User: The target is a DUF4258 domain-containing protein from Bacteria.
Target sequence: MKVLQQMRQAIRQQKYRISSHANDEMADDFLEAADIENIIFTGKIMRKFTHDPRGARYEVLGDTMDSRRAYAVCRLLASGTFLIITAYVEEKR
Starting antibody Fv, heavy chain then light chain: VH: EVQLVESGGGLVQPGGSLRLSCAASGFTYSYQIFHWVRQAPGKGLEWVASIYLPNGGTSYADSVKGRFTISADTSKNTAYLQMNSLRAEDTAVYYCARGGDGDPFDEPYYSAFAYWGQGTLVTVSS VL: DIQMTQSPSSLSASVGDRVTITCRASQSVVHKLAWYQQKPGKAPKLLIYSASNLQSGVPSRFSGSRSGTDFTLTISSLQPEDFATYYCQQNFDYPLTFGQGTKVEIK

The predicted pose of the binder on its target:
Amino acid sequence: MKVLQQMRQAIRQQKYRISSHANDEMADDFLEAADIENIIFTGKIMRKFTHDPRGARYEVLGDTMDSRRAYAVCRLLASGTFLIITAYVEEKR
Amino acid sequence: EVQLVESGGGLVQPGGSLRLSCAASGFTYSYQIFHWVRQAPGKGLEWVASIYLPNGGTSYADSVKGRFTISADTSKNTAYLQMNSLRAEDTAVYYCARGGDGDPFDEPYYSAFAYWGQGTLVTVSS
Amino acid sequence: DIQMTQSPSSLSASVGDRVTITCRASQSVVHKLAWYQQKPGKAPKLLIYSASNLQSGVPSRFSGSRSGTDFTLTISSLQPEDFATYYCQQNFDYPLTFGQGTKVEIK
């Protein structure tokens, strides 16, 4: 299964977590959990970062519920949990 | 209060080995990334390696891959840098560094290096 | 890999001068950029994190800003203790990378 499909499956199963850092940045851009879910469901991987000691990270660009473009930076943990590390609107990239 | 202390530097011949230690104290949380950063005489800063203590994940600069190994002993709150097949261009002051103290849920991704040791000199010379 | 291009390599300035140092990332690091000060024989000291946030205990004459992939460290009124070498560093992705440094010397 491709990694984006795994991310989307984790969203459908509600097997994901949003980090405290991501929550803080989301508040600044008026992003909510539903926006993150829609970004992953509608988006595509823009960058892949494979050298992080914590595991690979993926930058996904997709649509918010209110039709903005936004990024989510995320990781699939070995446990199967999907982690949202940070998120920001396209203008802040 | 918060302290990083490097040790193990010295003079070594090309092709030799050396093991550096970084003892950490005064931190509240066990979740840490330790970094090694080096600075050749009169030159800039170069990141060398990092270790994420909770799972032992590592990352290395291309200049040291296959020759250097970062490790840690969490019971001693100490990181190590095993340096093998040393070359003259590895001559530098080696610093250990880490981000600010934080709880495990706020993982210090993207953390700047708030804490540095005073460095230990490694000289690779015939 | 993300290269950080820092300029100038060195500058001479007088006490009281406004000093500006720039750093450019080869690709977006968002705001994950730090500035460090280093004096001879000492470890680097963190000044600015996340592009514009002042580290605790750092004087308010230091400030940082971002425009896209261009980052600026400003010292509004240079003091005698500010003569040092300054480095930028991205901490968005590995390998973590530093600019080559800017030496600020007394005129």
């Amino acid at each position: 299964m491709k990694v984006l499909q795994q991310m989307r499956q984790a969203i459908r199963q509600q097997k994901y977590r949003i980090s405290s850092h991501a929550n803080d940045e989301m508040a600044d851009d008026f992003l909510e959990a539903a926006d993150i879910e829609n970004i992953i469901f509608t988006g595509k991987i823009m960058r892949k970062f494979t050298h992080d000691p914590r595991g690979a990270r993926y930058e996904v660009l997709g649509d918010t519920m209110d039709s903005r473009r936004a990024y989510a930076v995320c990781r699939l943990l070995a446990s199967g949990t999907f982690l949202i590390i940070t998120a920001y609107v396209e203008e802040k990239r | 209060e918060v302290q990083l202390v490097e040790s193990g530097g010295g003079l070594v011949q090309p092709g030799g080995s050396l093991r550096l230690s970084c003892a950490a104290s005064g931190f509240t949380y066990s979740y840490q990334i330790f970094h090694w950063v080096r600075q050749a005489p009169g030159k800039g800063l170069e990141w060398v390696a990092s270790i994420y203590l909770p799972n032992g994940g590592t990352s290395y600069a291309d200049s040291v891959k296959g020759r250097f190994t970062i490790s840690a002993d969490t019971s001693k709150n100490t990181a190590y840098l095993q340096m093998n097949s040393l070359r003259a261009e590895d001559t530098a002051v080696y610093y250990c560094a880490r981000g600010g103290d934080g709880d495990p849920f706020d993982e210090p991704y993207y953390s700047a290096f708030a804490y540095w040791g005073q460095g230990t000199l490694v000289t690779v010379s015939s | 890999d993300i290269q950080m291009t820092q300029s100038p390599s060195s500058l001479s300035a007088s006490v009281g001068d406004r000093v500006t140092i720039t750093c450019r990332a080869s690709q977006s690091v968002v705001h994950k950029l730090a500035w460090y000060q280093q004096k001879p024989g000492k470890a680097p000291k963190l000044l600015i994190y996340s592009a514009s946030n002042l580290q605790s205990g750092v004087p308010s004459r230091f400030s940082g800003s971002r425009s896209g992939t261009d980052f600026t460290l400003t010292i509004s009124s240079l003091q005698p203790e500010d003569f040092a070498t300054y480095y930028c560093q991205q901490n968005f992705d590995y390998p973590l990378t530093f600019g080559q440094g800017t030496k600020v010397e007394i005129k």
Every structure here, and every gain, loss or lack of change, is a computed estimate, not a laboratory measurement. Residues are numbered sequentially along each chain. With this Fv as the template, what does the variant with heavy-chain Y52H and G57S do, both edits being in CDR-H2?

Model: It is predicted to bind far worse, so the template stays as it is. In the template, heavy-chain Y52 packs against target P53 and R54, while heavy-chain G57 only grazes P53. With both edits in place, the model doesn't settle on a trustworthy pose, so there are no new contacts to interpret. Swapping a large aromatic ring for a smaller, more polar one may weaken the packing, but the variant can't separate Y52H from G57S.

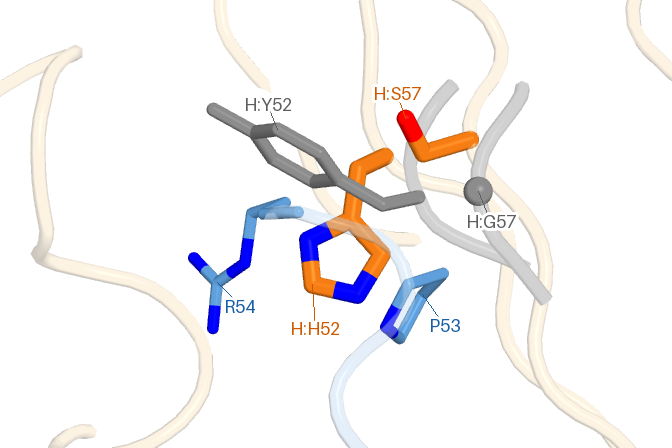
Heavy-chain Y52H and G57S near target P53 and R54, with the old side chains in gray, the new ones in orange and the target's residues in blue. Throughout, dashed lines are the polar contacts of just the one model drawn; some don't hold up in repeat predictions, and the text doesn't count them.

User: What if heavy-chain F105N in CDR-H3 is paired with light-chain F92R in CDR-L3?

Model: This pair is predicted to strongly destabilize the complex, and the template is unchanged. Heavy-chain F105 packs on target R17, and N105 replaces that with a hydrogen bond. Light-chain F92 packs on target R47 and F49. R92 still packs on F49 and gains a salt bridge with target E59, but it also brings its positive charge close to R47. Light-chain D93 loses its salt bridge with target R57. Repulsion between like charges is a plausible reason for the drop, though the two edits are not tested apart.

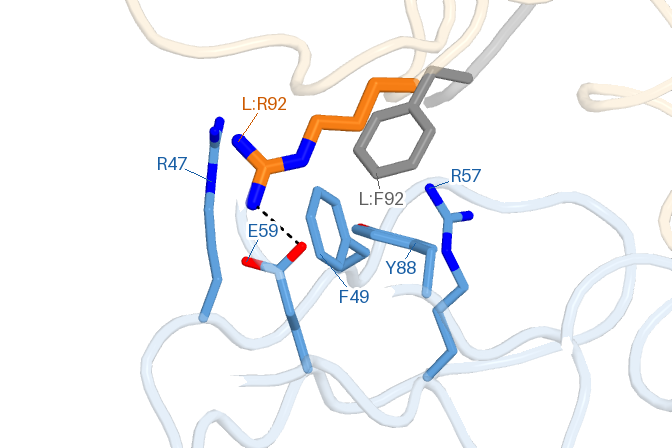
Light-chain F92R among target R47, F49, R57, E59 and Y88.

User: Keep F105N, then, but combine it with heavy-chain D106L, also in CDR-H3. How does that variant fare?

Model: It is predicted to be harmless, with binding about the same, so it does not replace the template. N105 has no steady contact with the target here. Heavy-chain D106 starts with a hydrogen bond to target S20 and packs against it; L106 keeps the packing and gives up the hydrogen bond. Perhaps neither lost contact matters much in this template. The result also makes F105N a less likely culprit in the previous variant, which casts more suspicion on F92R.

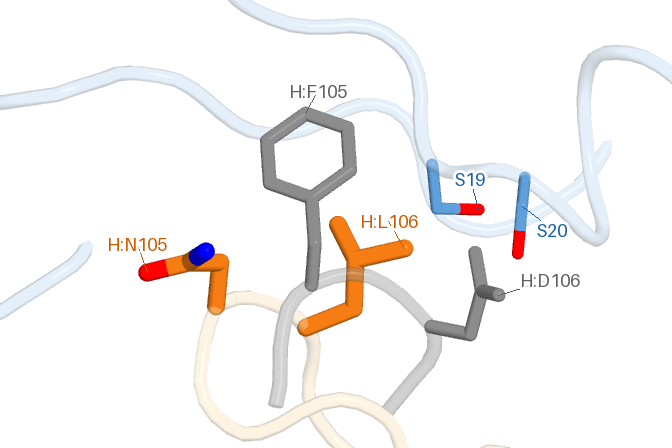
Heavy-chain D106L and F105N near target S19 and S20, with the old binder laid onto the new pose.

User: Does heavy-chain F105T work alongside light-chain D93Y in CDR-L3?

Model: No, the variant is predicted to bind worse, and the template stays. T105 only brushes target R17 and L83. Light-chain D93 holds a salt bridge with target R57 and packs on F49; Y93 keeps the packing but has no charge to offer the arginine. Nearby, light-chain F92 loses its packing on F49, and light-chain K32 trades its salt bridge with target E25 for packing on H21. Losing the acid next to an arginine is the likelier problem, but F105T may contribute.

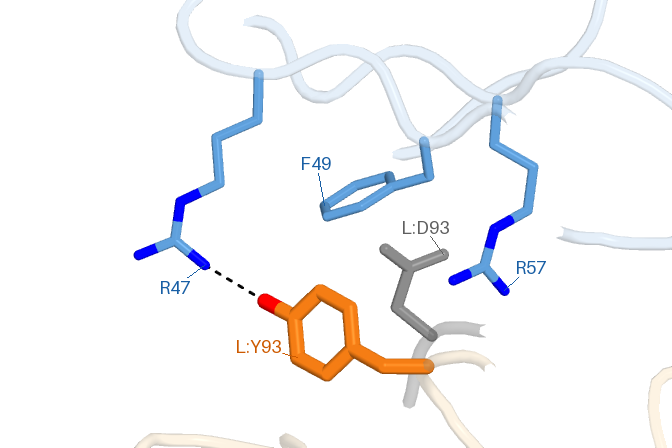
Light-chain D93Y near target R47, F49 and R57.

User: And heavy-chain T58A in CDR-H2 with light-chain S28D in CDR-L1?

Model: That variant is predicted to be harmful, and the template is kept. Heavy-chain position 58 touches target P53 only lightly before and after. Light-chain S28 packs on target R93 and makes a backbone hydrogen bond to R47. D28 keeps the packing and adds a salt bridge with R93, but the bond to R47 disappears. So do the hydrogen bond from light-chain Q27 to R47 and the salt bridge from light-chain D93 to target R57. The new salt bridge apparently doesn't make up for these losses.

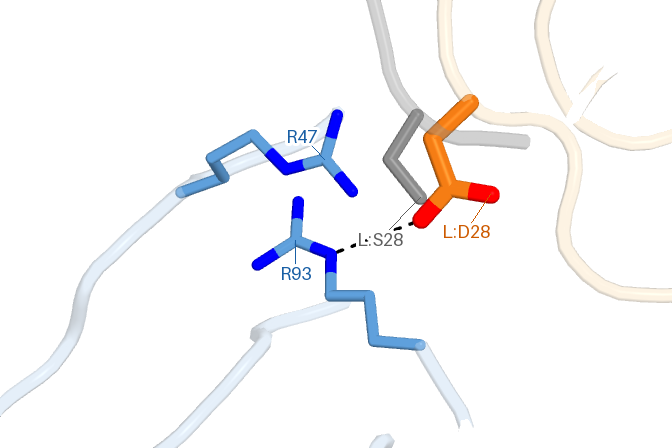
Light-chain S28D near target R47 and R93.

User: Try the opposite size change at that heavy-chain position, T58Y, with heavy-chain D106T.

Model: Predicted binding is about the same, so the template carries on unchanged. Y58 makes only light contact with target H51 and P53, despite its much larger side chain. T106 loses the hydrogen bond that D106 makes to target S20 and merely grazes that residue. As with D106L, the template seems to tolerate losing the acid at 106, perhaps because it has only that one small partner.

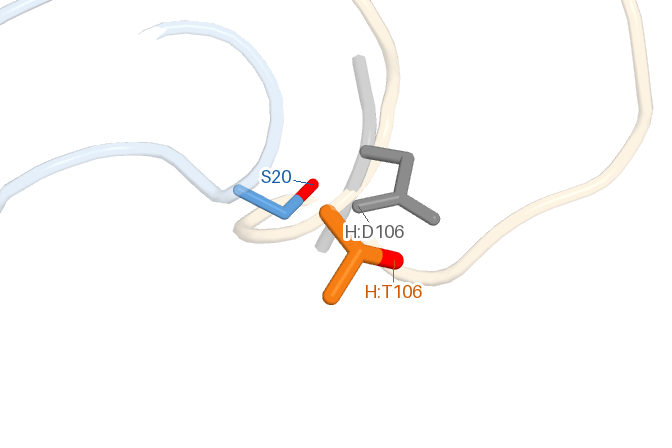
Heavy-chain D106T near target S20.

User: Now heavy-chain Y52F in CDR-H2 and light-chain F92W in CDR-L3. Each keeps an aromatic ring.

Model: This variant is predicted to bind better, and it becomes the new template. F52 packs on target P53 and R54 just as Y52 does. W92 keeps the backbone hydrogen bond to target R57 and the packing on F49, leaves R47 and reaches V73. Elsewhere, heavy-chain I33 now also packs on P53, E107 on R54 and P108 on H21, while heavy-chain Y110 loses its contact with I85. The larger aromatic surface against F49 and V73 is a reasonable explanation, but the two edits come together and share the credit.

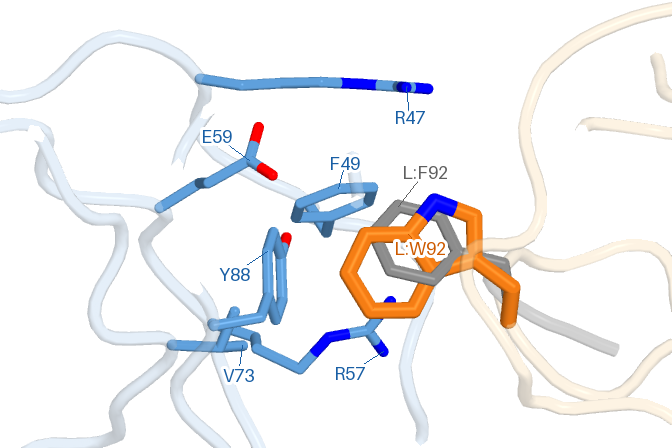
Light-chain F92W among target R47, F49, R57, E59, V73 and Y88.

User: On this new template, what do heavy-chain G57R in CDR-H2 and Y109L in CDR-H3 do?

Model: Together they are predicted to destabilize the complex, so the template is not replaced. The arginine now at heavy-chain position 57 packs on target P53, which the glycine hardly touches. Heavy-chain Y109 packs on target H21, and L109 leaves it to pack on the target's own R57. Losing an aromatic partner for H21 may cost more than the added contact at P53 returns, though the variant doesn't isolate either edit.

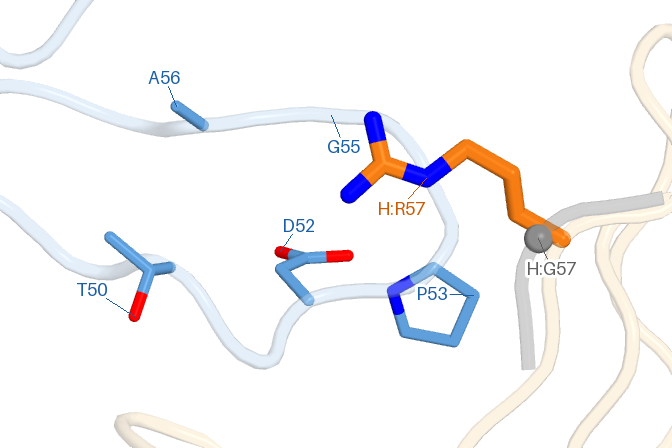
Heavy-chain G57R near target T50, D52, P53, G55 and A56.

User: What happens if two tyrosines lose their side chains, heavy-chain Y109G and light-chain Y94G?

Model: The variant is predicted to bind worse, and the template holds. Light-chain Y94, in CDR-L3, packs on target H51, D52 and P53; G94 barely reaches H51. Heavy-chain G109 no longer packs on H21, though its backbone hydrogen-bonds to target R54. The whole pose shifts: heavy-chain D106 gains a salt bridge with target R17, while heavy-chain I33 and S59 both leave P53. Removing two large side chains probably costs too much packing.

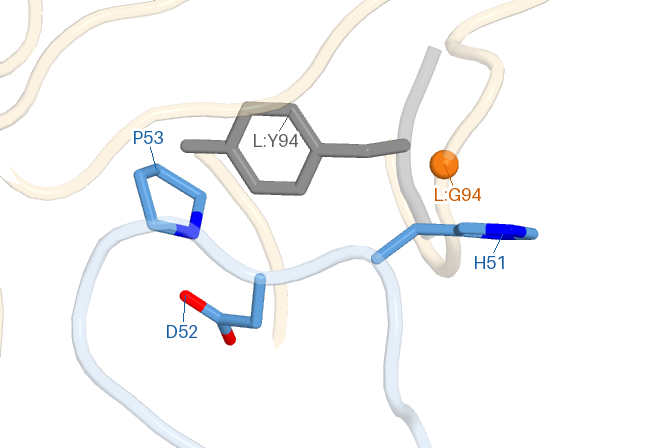
Light-chain Y94G near target H51, D52 and P53.

User: How about heavy-chain F52N in CDR-H2 with E107M in CDR-H3?

Model: The pair is predicted to be neutral, so the template does not change. N52 still packs on target P53 and R54. Heavy-chain E107 has salt bridges with target R54 and R75 but also sits near the like charge of target D52; M107 has no steady contact at all. Heavy-chain F105 gains packing on R17, Y109 packs on R54, and Y110 hydrogen-bonds to target R57. Those gains may balance the lost salt bridges.

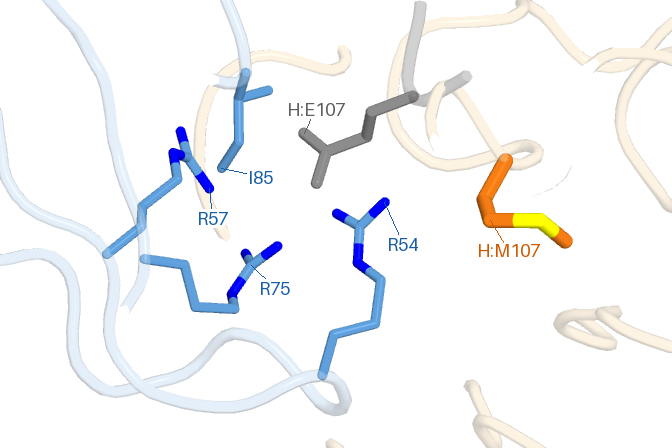
Heavy-chain E107M near target R54, R57, R75 and I85.

User: Next, two changes to leucine: heavy-chain I33L in CDR-H1 and Y110L in CDR-H3.

Model: This one is predicted to stabilize the complex, and it becomes the template. L33 packs on target P53 and R54, as I33 does. Heavy-chain Y110 packs on R54, whereas L110 has no steady contact with the target. The gains lie elsewhere in CDR-H3: F105 packs on target R17, E107 on L83 and P108 on A22. The edited residues' own contacts don't explain the improvement, and neither edit can claim it alone.

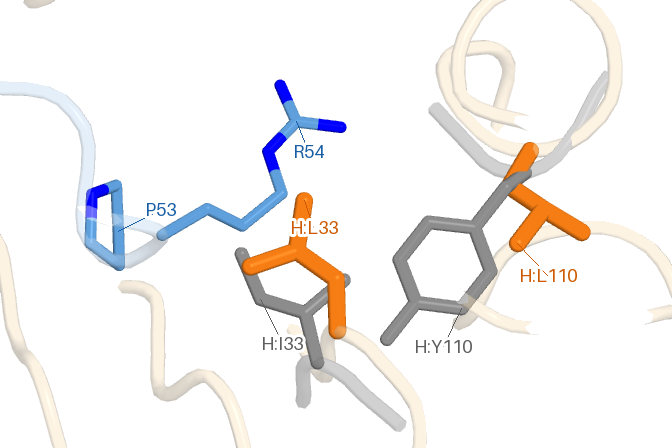
Heavy-chain I33L and Y110L near target P53 and R54.

User: With that template, what do heavy-chain F52I and D106S do?

Model: They are predicted to be very harmful together, and the template stays. I52 still packs on target P53 and R54. The bigger change is at heavy-chain position 106. In this template D106 hydrogen-bonds to target S19 and H21, including the backbone of H21, and packs on both; S106 makes no steady contact. Heavy-chain P108 also loses A22 and E25. The short, uncharged serine probably can't replace the aspartate, which has more partners here than in the starting design.

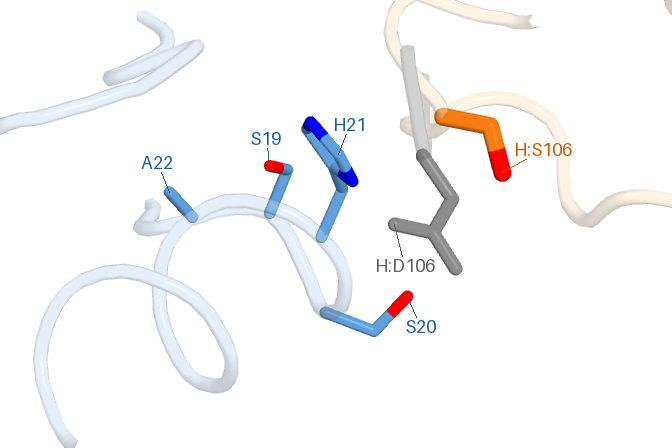
Heavy-chain D106S near target S19, S20, H21 and A22.

User: And gentler changes at the two tyrosines, heavy-chain Y109F and light-chain Y94N?

Model: They are predicted to be harmless, with no real change, so the template remains. F109 packs on target H21 just as Y109 does, which suggests that the ring matters more than the hydroxyl. N94 keeps its packing on target H51 but loses D52 and P53. Heavy-chain F105 also drops its contact with R17, without a visible penalty overall.

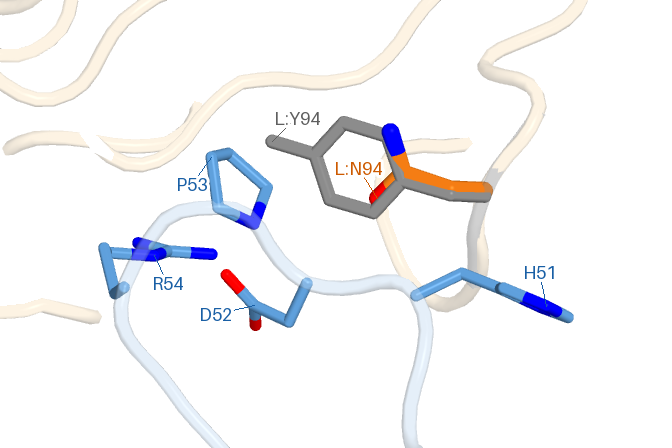
Light-chain Y94N near target H51, D52, P53 and R54.

User: Does heavy-chain E107P combined with Y109L, both in CDR-H3, change the picture?

Model: It is predicted to bind worse, leaving the template in place. P107 has no steady contact, so the salt bridges from E107 to target R54 and R75 vanish, along with its packing on R54, L83 and I85. L109 abandons H21 for R54 and I85. Heavy-chain D103 also loses a salt bridge with target R17, and D106 its hydrogen bond to H21. An uncharged residue facing two arginines is a likely weakness, but L109 may share the blame.

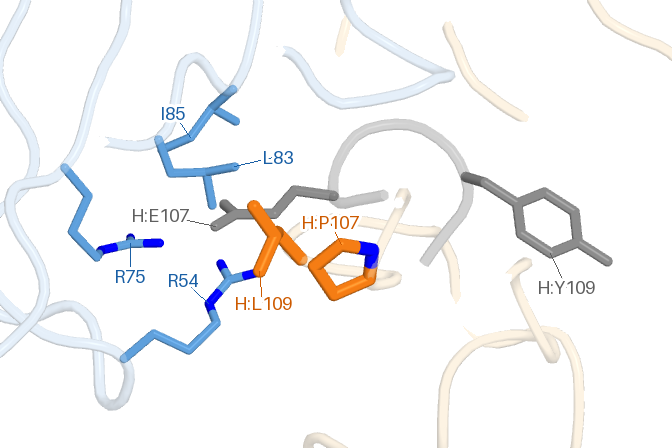
Heavy-chain E107P and Y109L near target R54, R75, L83 and I85, with the old binder laid onto the new pose.

User: What about heavy-chain Y109R with light-chain V30I in CDR-L1?

Model: The variant is predicted to destabilize the complex, and the template is retained. I30 packs on target Y88 just as V30 does. R109, however, has no steady contact, so the packing on H21 is gone. Heavy-chain D103 loses its salt bridge with target R17, and D106 lets go of S19. The unchanged contact at light-chain position 30 points toward Y109R as the problem, without proving it.

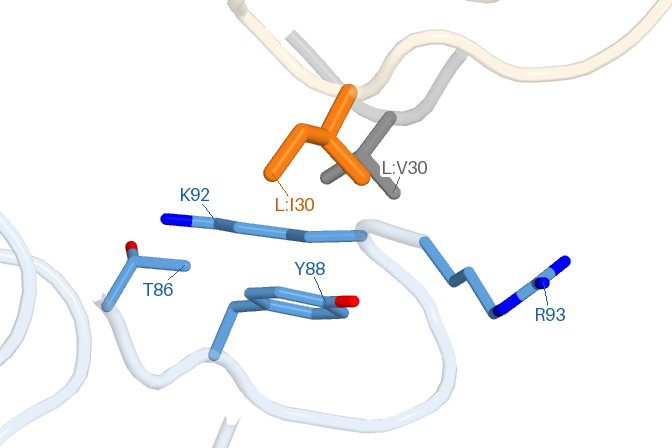
Light-chain V30I near target T86, Y88, K92 and R93.

User: Heavy-chain D106T was tried on the starting design. How does it do here, with light-chain D93G?

Model: Now it is part of a variant predicted to bind far worse, so the template stands. T106 packs on target H21 but loses S19 and every hydrogen bond D106 makes. Light-chain D93 has a salt bridge with target R47 and packs on F49; G93 scarcely touches F49. Heavy-chain D103 and F105 both lose R17 as well. Two acids are removed at once, and the loss of their polar and charged contacts probably explains much of the drop, in unknown shares.

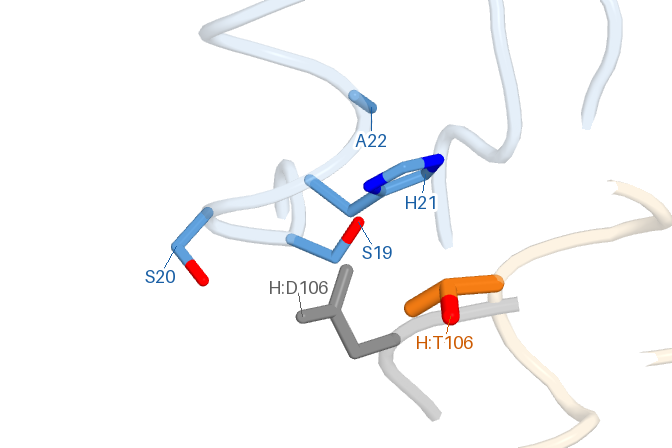
Heavy-chain D106T near target S19, S20, H21 and A22.

User: And heavy-chain Y109N with light-chain S28D?

Model: This combination is predicted to be strongly harmful, and the template is kept. N109 has no steady contact, so target H21 loses its aromatic partner. D28 packs on target R93 and forms a salt bridge with it, where S28 only skims the surface. Yet heavy-chain D103 loses its salt bridge with R17, and D106 loses S19. Once again, the added salt bridge at R93 doesn't rescue the variant.

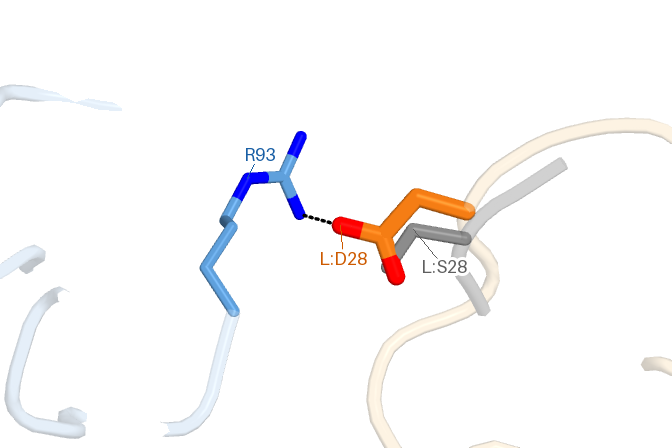
Light-chain S28D near target R93.

User: Which design is the overall best, then?

Model: It is the current template, the starting design plus heavy-chain I33L, Y52F and Y110L and light-chain F92W. It is predicted to bind far better than the start, with a confidently modelled interface.
Final design, heavy chain then light chain: VH: EVQLVESGGGLVQPGGSLRLSCAASGFTYSYQLFHWVRQAPGKGLEWVASIFLPNGGTSYADSVKGRFTISADTSKNTAYLQMNSLRAEDTAVYYCARGGDGDPFDEPYLSAFAYWGQGTLVTVSS VL: DIQMTQSPSSLSASVGDRVTITCRASQSVVHKLAWYQQKPGKAPKLLIYSASNLQSGVPSRFSGSRSGTDFTLTISSLQPEDFATYYCQQNWDYPLTFGQGTKVEIK

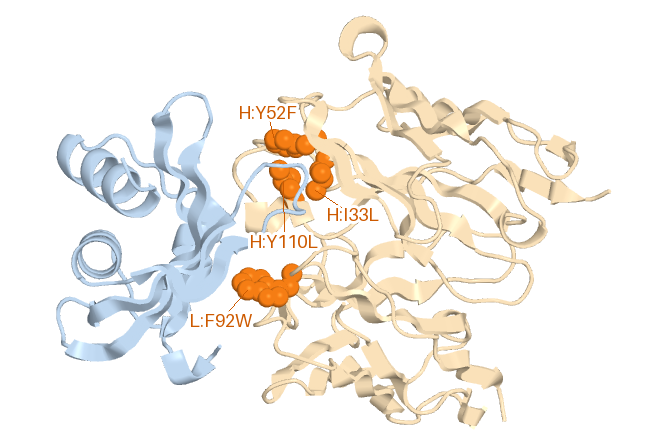
The whole final complex, with the target in pale blue, the binder in pale orange and the side chains that differ from the start as orange spheres.

User: What does this target want from a binder?

Model: The predictions favor hydrophobic side chains on target P53 and R54, supplied by heavy-chain L33 and F52. An asparagine at 52 is tolerated in one pairing, so an aromatic there is not strictly required. They also favor a large aromatic at light-chain position 92, on target F49 and V73, and disfavor a positive charge there, close to R47.

Heavy-chain position 109 wants an aromatic ring on target H21: phenylalanine is tolerated, while every variant with leucine, glycine, arginine or asparagine does worse, always with a second edit present.

Acids suit several spots. Light-chain D93 pairs with target arginines, and both variants that replace it do worse. Heavy-chain D106 seems dispensable in the starting design, but replacing it in the final template goes with large losses. Heavy-chain E107 faces R54 and R75, though its value is less certain, since methionine is tolerated in one pairing.

What to avoid is adding charge for its own sake. Light-chain S28D gains a salt bridge with R93 both times, and both variants are predicted to bind worse. Since every variant carries two edits, these lessons are leads rather than proofs.